The target was a LuxR family transcriptional regulator from Xanthomonadaceae.

Target sequence: MPPLRIALVDDHPIVRSGFRQLLEMEPGWTVTAEIGSARELGAWMLGGACDVMVMDLTLPDGDGLVLIRHVLAQRPGLAVVVLSMHDGMLFVQDALSAGARGYVTKRAAPDELVDAIRAVSAGEVYLGTDVRTQGNDGEQGGQEHLLPELTLREAQVFLLLARGHSVARVAATIGISNKTAYAHRANIYQKLQLRSDFQLHELALKRGLVS

Starting nanobody, numbered sequentially along the chain: QVQLQESGGGLVQAGGSLRLSCAASGRTFSIDIMGWYRQAPGKEREFVATIDRDGSTLYADSVKGRFTISRDNAKNTVYLQMNSLKPEDTAVYYCAAIVYVDDSEDYALEGDLAYWGQGTQVTVSS

A model of the two together, with the target as the first chain:
């Protein structure tokens, strides 16, 4: 039973406290850090130690998926488990492509987070039981194929915009600032040669991404 | 450029207290976070505590309840009050100042600069 050092990254102190209590019931597990922001994570990384990082994608000052990539660039062997409100395939695939080894929804975490941490610390991948990863037959799994010009994050933004969400609603949904959501929209416009949300909706119709 | 000067280290008995200070000079207006890190001989540098401009703090679990970080923005000085000291707290303590150079609303770890002091020795005898 090797000892296990866990860092919790989430901006909700009560939620972090509850997960700390749950995780520290496991023999040999220690929560070595409770981190509430992207800036705190950066400072902690200068000397902090952990074997597993549990990261909420929604931080007040940073995009959690971008942070996963940077954390893993600095510490390639670190096991990352994502906690997220979202169970959709695009969010799961984006987290896995960023290098996360686990993905658990916040609603499933009380029942599954211990198992997820155990699996990823053993080198396995863990996906929560309520995560929607099915698409093997290709019915819905090709949406990002239809947007090959875009990154996975940009495709998420595009699809929400195409469904009629405002930029502010998109930002709230994926846990980024309004400024960052507008920057993604600008990049989408440039990459797809669009000049308006109307043209974005027209393109989504042409590519079969909306009805 | 930021320069950092630590002071306040020394020898203390277990259960005792010390207060470390770190004064920053140079381009101090750009400092976002100040913090303390420690390194015992033969070990990797260990995070101890940080404080941002607004007073928000983060502590290593091993020092929570015993150490208090504080900051005087007018003097560009960070303090670490260390109480209930243990022999395992023996280390060289380093001050760091982190400059966030990206003016984006979203922090991304890229472009951060960390400036370090030369360190001050803390020795806790049993």
């Amino acid at each position: 039973m090797p000892p296990l050092r866990i860092a919790l990254v989430d901006d909700h102190p009560i939620v972090r406290s509850g997960f700390r209590q749950l995780l520290e019931m496991e023999p040999g597990w220690t929560v070595t850090a409770e981190i509430g922001s992207a800036r705190e994570l950066g400072a902690w990384m200068l000397g902090g130690a952990c074997d597993v990082m549990v990261m909420d994608l929604t931080l007040p000052d940073g995009d959690g998926l971008v942070l996963i990539r940077h954390v893993l660039a600095q510490r390639p062997g670190l096991a990352v488990v994502v906690l997220s409100m979202h169970d959709g395939m695009l969010f799961v695939q984006d987290a896995l492509s960023a290098g996360a080894r686990g993905y658990v929804t916040k609603r499933a975490a009380p029942d599954e987070l211990v198992d997820a941490i155990r699996a990823v610390s053993a080198g396995e991948v863990y996906l929560g039981t309520d995560v929607r990863t099915q698409g093997n037959d290709g019915e819905q799994g090709g949406q990002e194929h239809l947007l090959p010009e875009l990154t996975l994050r940009e495709a998420q933004v595009f699809l929400l915009l195409a469904r009629g969400h405002s930029v502010a609603r998109v930002a709230a949904t994926i846990g980024i600032s309004n400024k960052t959501a507008y920057a993604h929209r600008a990049n989408i416009y440039q990459k797809l040669q669009l000049r308006s949300d109307f043209q974005l909706h027209e393109l989504a119709l042409k590519r079969g991404l909306v009805s | 450029q930021v320069q950092l000067q630590e002071s306040g280290g020394g020898l203390v008995q277990a259960g005792g207290s010390l207060r470390l200070s770190c004064a920053a000079s140079g381009r101090t207006f750009s400092i976002d976070i100040m913090g303390w890190y420690r390194q015992a001989p033969g070990k990797e540098r260990e995070f101890v505590a940080t404080i941002d401009r607004d007073g928000s703090t983060l502590y290593a679990d091993s020092v929570k309840g015993r150490f208090t970080i504080s900051r005087d923005n007018a003097k560009n000085t960070v303090y670490l009050q260390m109480n209930s000291l243990k022999p395992e707290d023996t280390a060289v303590y380093y001050c760091a100042a982190i400059v966030y150079v990206d003016d984006s609303e979203d922090y991304a770890l890229e472009g951060d600069l960390a400036y370090w002091g030369q360190g001050t020795q803390v020795t806790v005898s049993s």

All structures and outcomes described here were computed predictions, not laboratory measurements.

## Step 1: Position 58

The starting design served as the first incumbent. Its Leu58, a CDR2 residue lying against target Ile35, Glu40 and Trp44, was changed to Trp. The variant was predicted to bind far worse and was set aside. It could not be placed reliably on the target, perhaps because an indole was too bulky for this junction of strand and helix.

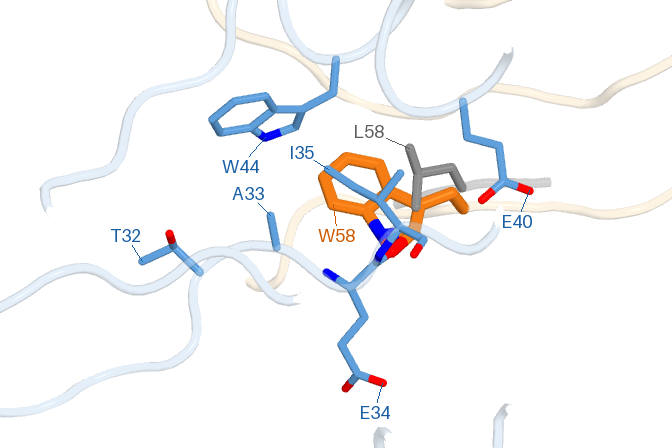
Binder Leu58 to Trp near target Ile35, Glu40 and Trp44, with the old side chain gray, the new one orange and target residues blue. These views use one predicted model apiece and draw its polar contacts as dashes; the text goes by what most predictions agree on, which may be fewer bonds.

## Step 2: Positions 105 and 109

Two CDR3 substitutions followed, Glu105 to Thr and Leu109 to Gln. Glu105 had only grazed target Asp61, whereas Leu109 had rested against target Gly42, Leu67 and His70. Per the model, the pair probably left affinity about the same, and the incumbent stayed.

Thr105 brushed target Val66, Gln109 kept only a faint contact with target His70, and binder Glu110 lost its hold on that histidine. Binder Tyr107 newly reached target Leu67, which may have offset these losses.

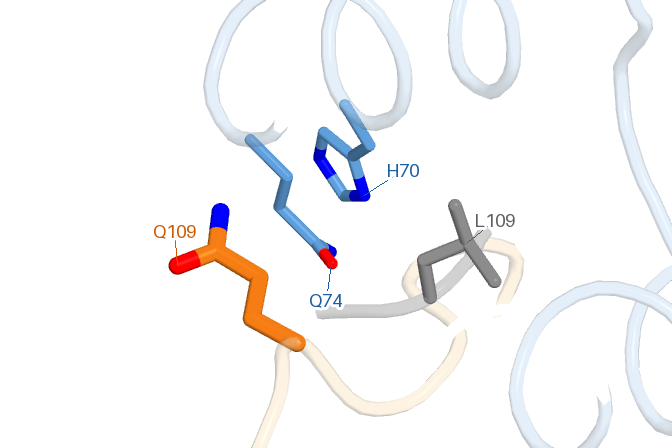
Binder Leu109 to Gln near target His70 and Gln74, with the old binder superimposed on the new pose.

## Step 3: Positions 32, 106 and 107

This step combined Asp32 to Ser in CDR1 with Asp106 to Gly and Tyr107 to Met in CDR3. Asp32 had formed a salt bridge with target Arg39, Tyr107 had leaned on the same arginine, and Asp106 had skimmed the target loop at Asp61 and Gly62. When these substitutions were modeled, the complex was greatly destabilized, and none was kept.

No dependable pose emerged. Removing both a charge partner and an aromatic neighbor from target Arg39 was a plausible cause, although the individual effects could not be separated.

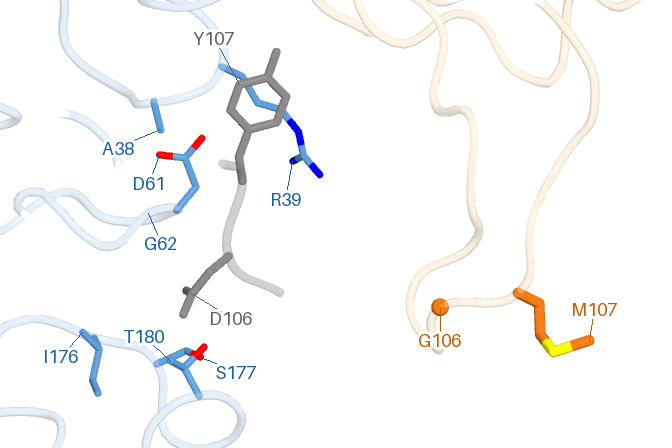
Binder Tyr107 to Met and Asp106 to Gly, overlaid on the incumbent's pose near target Ala38, Arg39, Asp61 and Gly62.

## Step 4: Position 112

Asp112 to Gln altered a CDR3 residue that had made no consistent contact with the target. Predicted binding went up sharply, and the variant became the incumbent.

Gln112 settled against target Gly42 and hydrogen-bonded to its backbone, while binder Glu110 lost its hydrogen bond to target His70. Glycine leaves the backbone of a helix relatively exposed. Glutamine, being longer than aspartate, neutral and able to donate a hydrogen bond, probably suited that surface better.

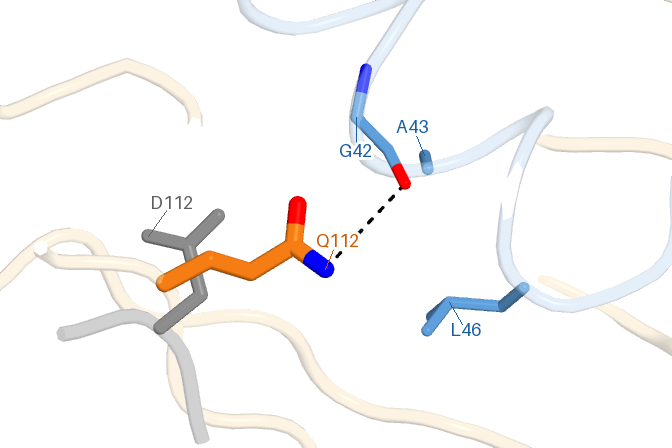
Binder Asp112 to Gln beside target Gly42, Ala43 and Leu46.

## Step 5: Positions 33 and 58

Ile33 to Glu in CDR1 was paired with Leu58 to Trp. Ile33 had covered target Arg39 and Ala43, and Leu58 had touched target Ile35 and Trp44. The change seemed to hurt predicted binding severely, so the incumbent was retained.

The model found no convincing arrangement for the complex. Trp58 had been damaging alone in step 1 and could have accounted for this result, leaving the cost of a charge at position 33 unresolved.

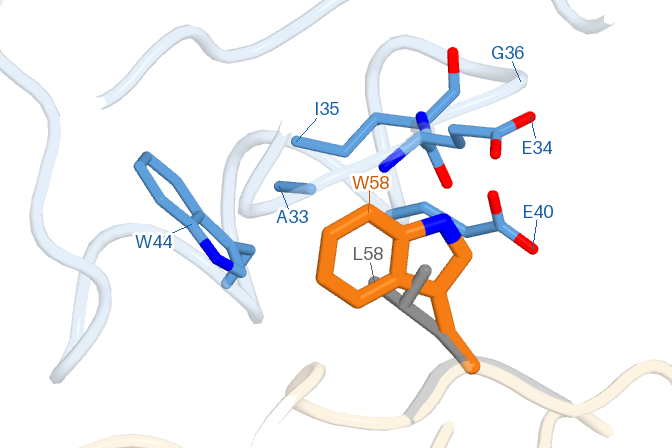
Binder Leu58 to Trp, overlaid on the incumbent's pose near target Ile35, Glu40 and Trp44.

## Step 6: Positions 100 and 109

Tyr100 to Glu and Leu109 to Val were made together in CDR3. Tyr100 had lain against target Arg39 and hydrogen-bonded to its backbone, while Leu109 had spanned target Gly42, Leu67 and His70. The variant was predicted to bind worse and was not carried forward.

Glu100 scarcely reached target Arg39 despite its complementary charge, and Val109 retained only target His70. The hydrogen bond from binder Gln112 moved from the backbone of target Gly42 to that of Arg39. Reduced packing by either smaller side chain could have explained the decline.

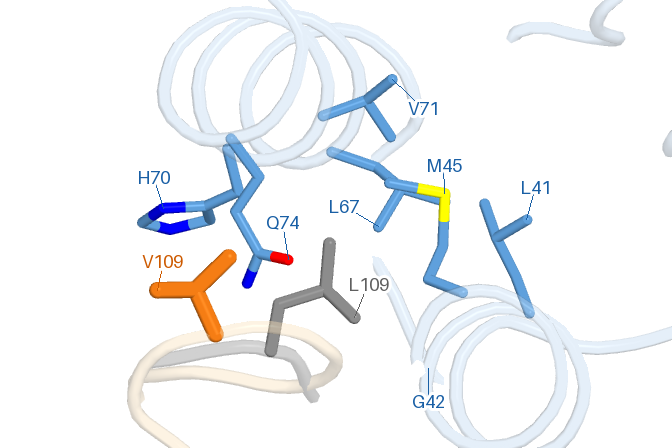
Binder Leu109 to Val among target Gly42, Met45, Leu67, His70 and Val71.

## Step 7: Positions 100 and 112

The next substitutions were Tyr100 to Phe and Gln112 to Met. The old residues had contacted target Arg39 and Gly42, respectively, each with a hydrogen bond to the backbone. According to the model, the pair probably raised affinity, and this variant became the incumbent.

Phe100 stayed against target Arg39, and Met112 extended across target Gly42 and Leu46. The hydrogen bonds at these positions disappeared, as did that between binder Ser56 and target Glu40. Nonpolar contact between methionine and target Leu46 may have outweighed the losses in this version of the loop, but this step alone could not assign the credit.

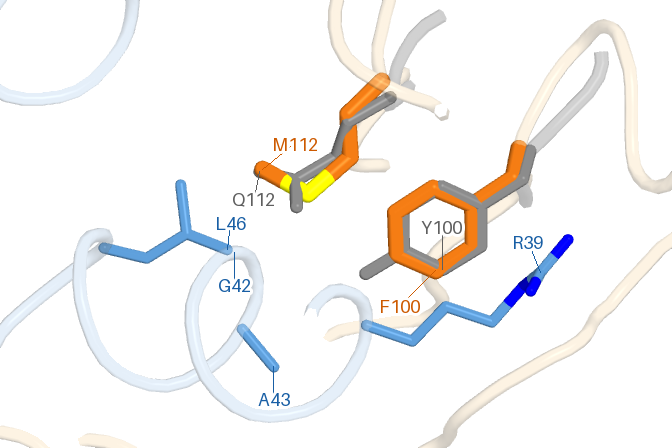
Binder Gln112 to Met and Tyr100 to Phe beside target Arg39, Gly42, Ala43 and Leu46.

## Step 8: Positions 108 and 112

Ala108 to Asp accompanied Met112 to Gln in CDR3. Ala108 had lacked a steady partner, while Met112 had covered target Gly42 and Leu46. The modeled complex was strongly destabilized, and the incumbent remained.

Without a trustworthy pose, no new contacts could be assigned. Possible causes included the lost methionine packing and the addition of another carboxylate to an already acidic loop.

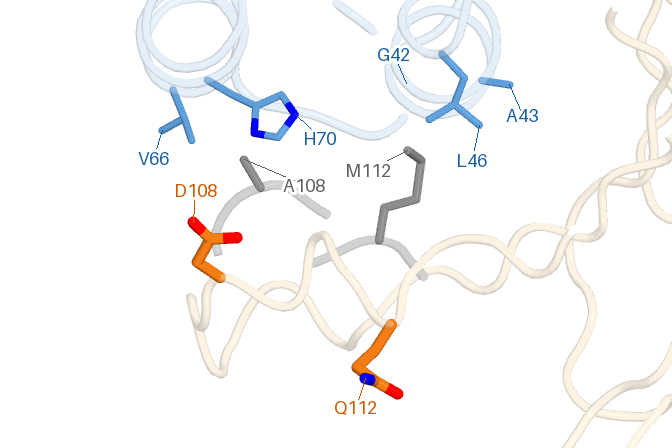
Binder Met112 to Gln and Ala108 to Asp, overlaid on the incumbent's pose near target Gly42, Leu46, Val66 and His70.

## Step 9: Positions 100, 107 and 114

CDR3 received Phe100 to Trp, Tyr107 to Arg and Ala114 to Gly. Phe100 had touched target Arg39, Tyr107 had nestled against target Ala38, Leu67 and His70, and Ala114 had grazed target Leu46. Computed binding went down steeply, and the variant was discarded.

Its position on the target was uncertain. Arg107 might have been repelled by target Arg39, although a larger ring at 100 or a more flexible backbone at 114 could also have contributed.

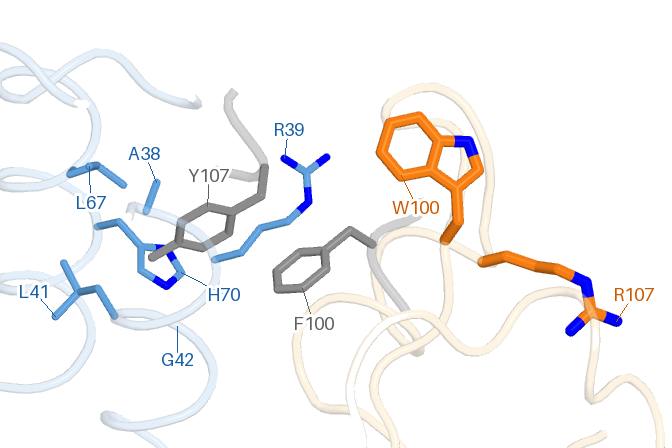
Binder Tyr107 to Arg and Phe100 to Trp, overlaid on the incumbent's pose near target Ala38, Arg39, Leu67 and His70.

## Step 10: Position 112

Met112 to Gln was next made alone, replacing the side chain that lay across target Gly42 and Leu46. The change appeared to do considerable harm to predicted binding, and the incumbent was kept.

Gln112 contacted target Gly42 and regained the hydrogen bond to its backbone, but did not reach Leu46. In this background, the broader nonpolar contact was apparently worth more. Because Phe100 was still present, the comparison also pointed to methionine as the source of the gain in step 7.

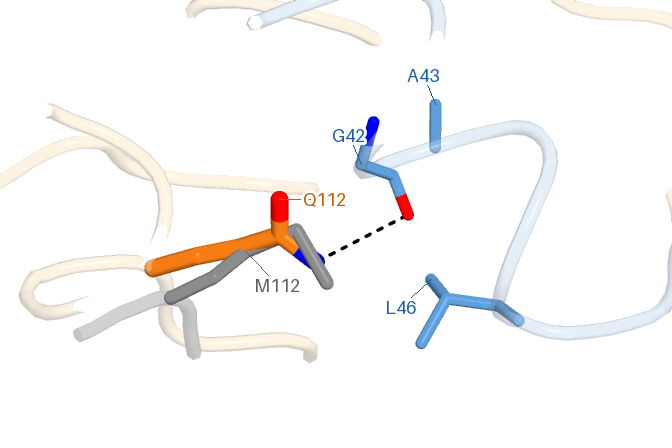
Binder Met112 to Gln beside target Gly42, Ala43 and Leu46.

## Step 11: Positions 57, 100 and 102

Thr57 to Ala in CDR2 was combined with Phe100 to Arg and Asp102 to Glu in CDR3. Thr57 had lightly touched target Glu40, Phe100 had rested on target Arg39, and Asp102 had made no lasting contact. The variant was expected to bind worse and was not adopted.

None of the new residues engaged the target consistently. Placing an arginine near target Arg39 may have been unfavorable, though its effect was not isolated.

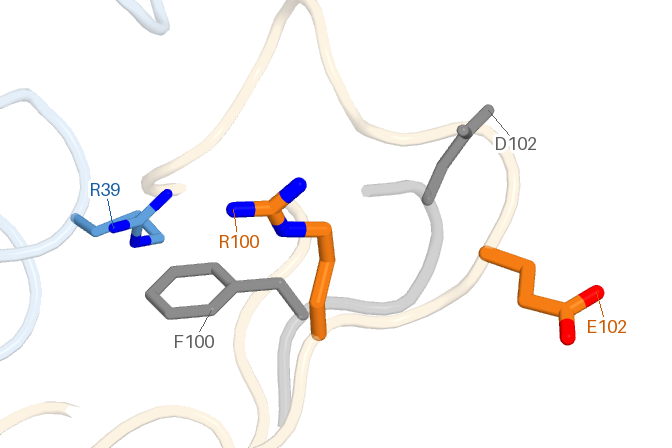
Binder Phe100 to Arg and Asp102 to Glu, shown with target Arg39.

## Step 12: Positions 102 and 108

Asp102 to Gly and Ala108 to Asp changed two CDR3 residues without regular target partners. Per the model, affinity was probably little altered, and the incumbent stood.

Gly102 remained unengaged, and Asp108 skimmed target Val66, Leu67 and His70. Binder Tyr107 gained contact with target Arg39 and a backbone-to-backbone hydrogen bond with target Asp61. These added contacts did not explain the unchanged outcome.

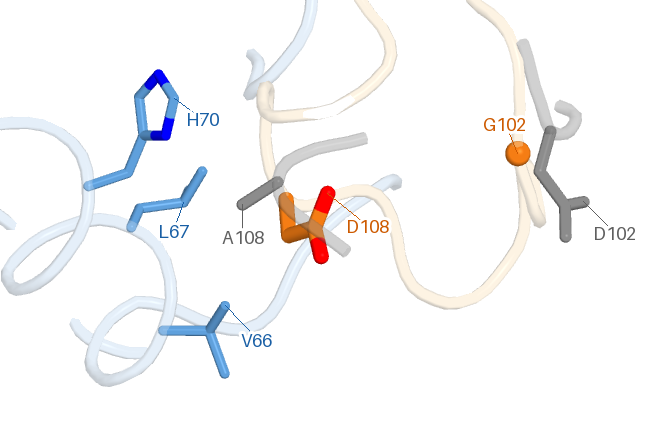
Binder Ala108 to Asp and Asp102 to Gly, shown with target Val66, Leu67 and His70.

## Step 13: Positions 102, 108 and 112

Asp102 to Gly, Ala108 to Asp and Met112 to Gln were then applied together. Of the old residues, only Met112 had steadily engaged the target, at Gly42 and Leu46. When this combination was modeled, the complex was stabilized, and all three substitutions passed into a new incumbent.

Asp108 lay against target His70, Gln112 contacted target Gly42 and hydrogen-bonded to its backbone, and Gly102 had no stable partner. Binder Asp106 reached target Gly62. Binder Tyr107 formed a main-chain hydrogen bond with target Asp61 and met target Arg39, which binder Phe100 released.

Gln112 had thus been unfavorable relative to methionine in step 10, yet it was the only difference between this variant and that of step 12. Likewise, only Gly102 distinguished this variant from that of step 8. Added flexibility or reduced negative charge at 102 may have allowed a loop arrangement that accommodated both Asp108 and Gln112.

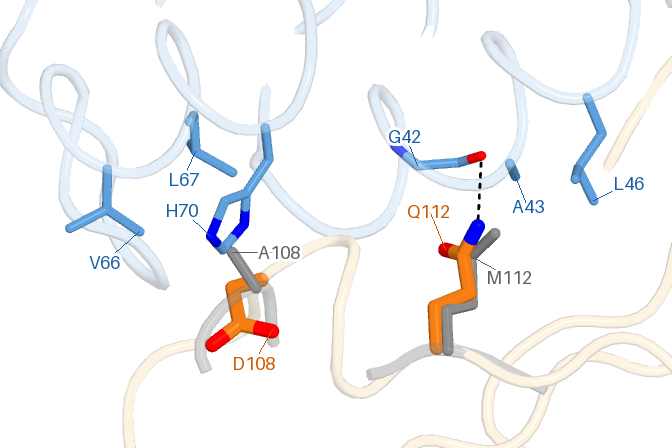
Binder Met112 to Gln and Ala108 to Asp near target Gly42, Leu46, Leu67 and His70.

## Step 14: Position 108

Asp108 to Thr replaced a CDR3 side chain resting on target His70. Predicted binding stayed about level, and the incumbent kept its aspartate. Thr108 made the same contact, suggesting that a negative charge was not essential there.

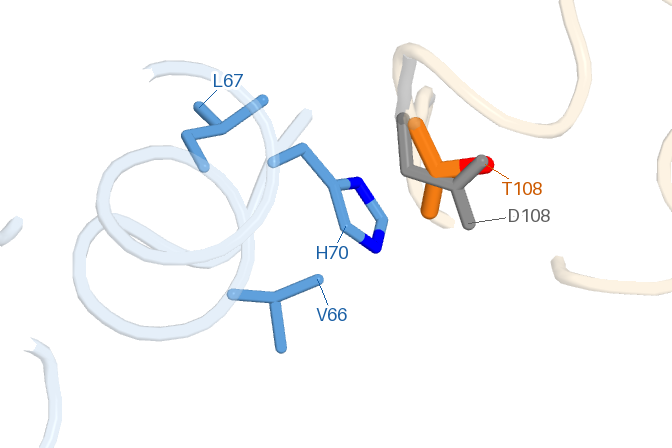
Binder Asp108 to Thr beside target Val66, Leu67 and His70.

## Step 15: Positions 58 and 107

Leu58 to Asp was paired with Tyr107 to Trp. Leu58 had touched target Glu40, while Tyr107 had contacted target Ala38 and Arg39 and shared a backbone hydrogen bond with target Asp61. The change seemed highly damaging to modeled binding and was rejected.

No reliable complex was obtained. Asp58 may have been repelled by target Glu40, or Trp107 may have crowded its site, and the paired test could not distinguish these possibilities.

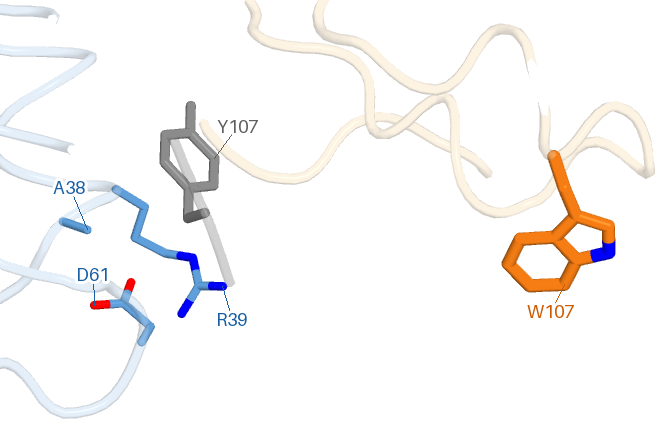
Binder Tyr107 to Trp, overlaid on the incumbent's pose near target Ala38, Arg39 and Asp61.

## The resulting design and the target's preferences

The design from step 13 was the best overall, with a confidently modeled interface and far better predicted binding than the start. Its net substitutions were Tyr100 to Phe, Asp102 to Gly, Ala108 to Asp and Asp112 to Gln.

Final sequence: QVQLQESGGGLVQAGGSLRLSCAASGRTFSIDIMGWYRQAPGKEREFVATIDRDGSTLYADSVKGRFTISRDNAKNTVYLQMNSLKPEDTAVYYCAAIVFVGDSEDYDLEGQLAYWGQGTQVTVSS

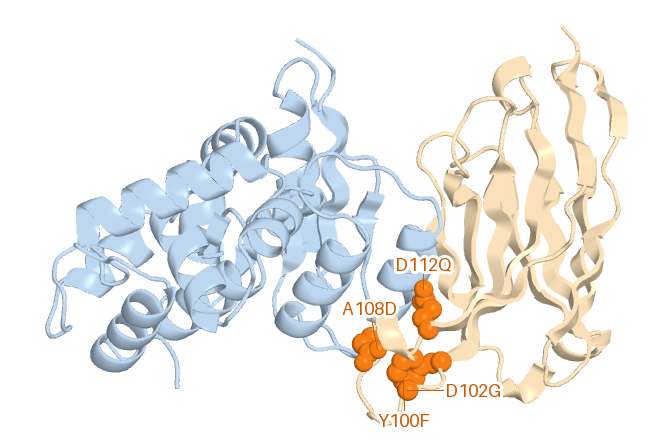
The final complex, with the target pale blue, the binder pale orange and side chains differing from the start as orange spheres.

The predictions favored a binder that covered the target helix from Ala38 to Leu46 with largely nonpolar side chains. Binder Ile33 and Ile98 did so alongside framework Tyr37, Phe47 and Trp116. Binder Tyr37, Arg45 and Phe47 also hydrogen-bonded to the target backbone, and binder Asp61 formed a salt bridge with target Arg20. None of these residues was varied alone, so their importance was inferred from contacts.

Among the varied binder positions, the predictions favored keeping leucine at 58, tyrosine at 107 and phenylalanine or tyrosine at 100, although the evidence came mostly from combined substitutions. Leu109 bridged the target helices bearing Gly42 and His70, but one variant tolerated glutamine there. Position 112 called for a long, neutral side chain over target Gly42: methionine when the loop carried Asp102 and Ala108, and glutamine when it carried Gly102 and Asp108. In the latter setting, threonine served about equally well at 108.

The predictions argued against tryptophan at 58, aspartate at 112, and combining Asp108 with Gln112 while Asp102 remained. More tentatively, they disfavored charged residues at 33, 58 and 100, valine at 109, and replacement of Tyr107. They also favored evaluating CDR3 as a unit, since a residue with no steady target contact could change how the rest of the loop fared.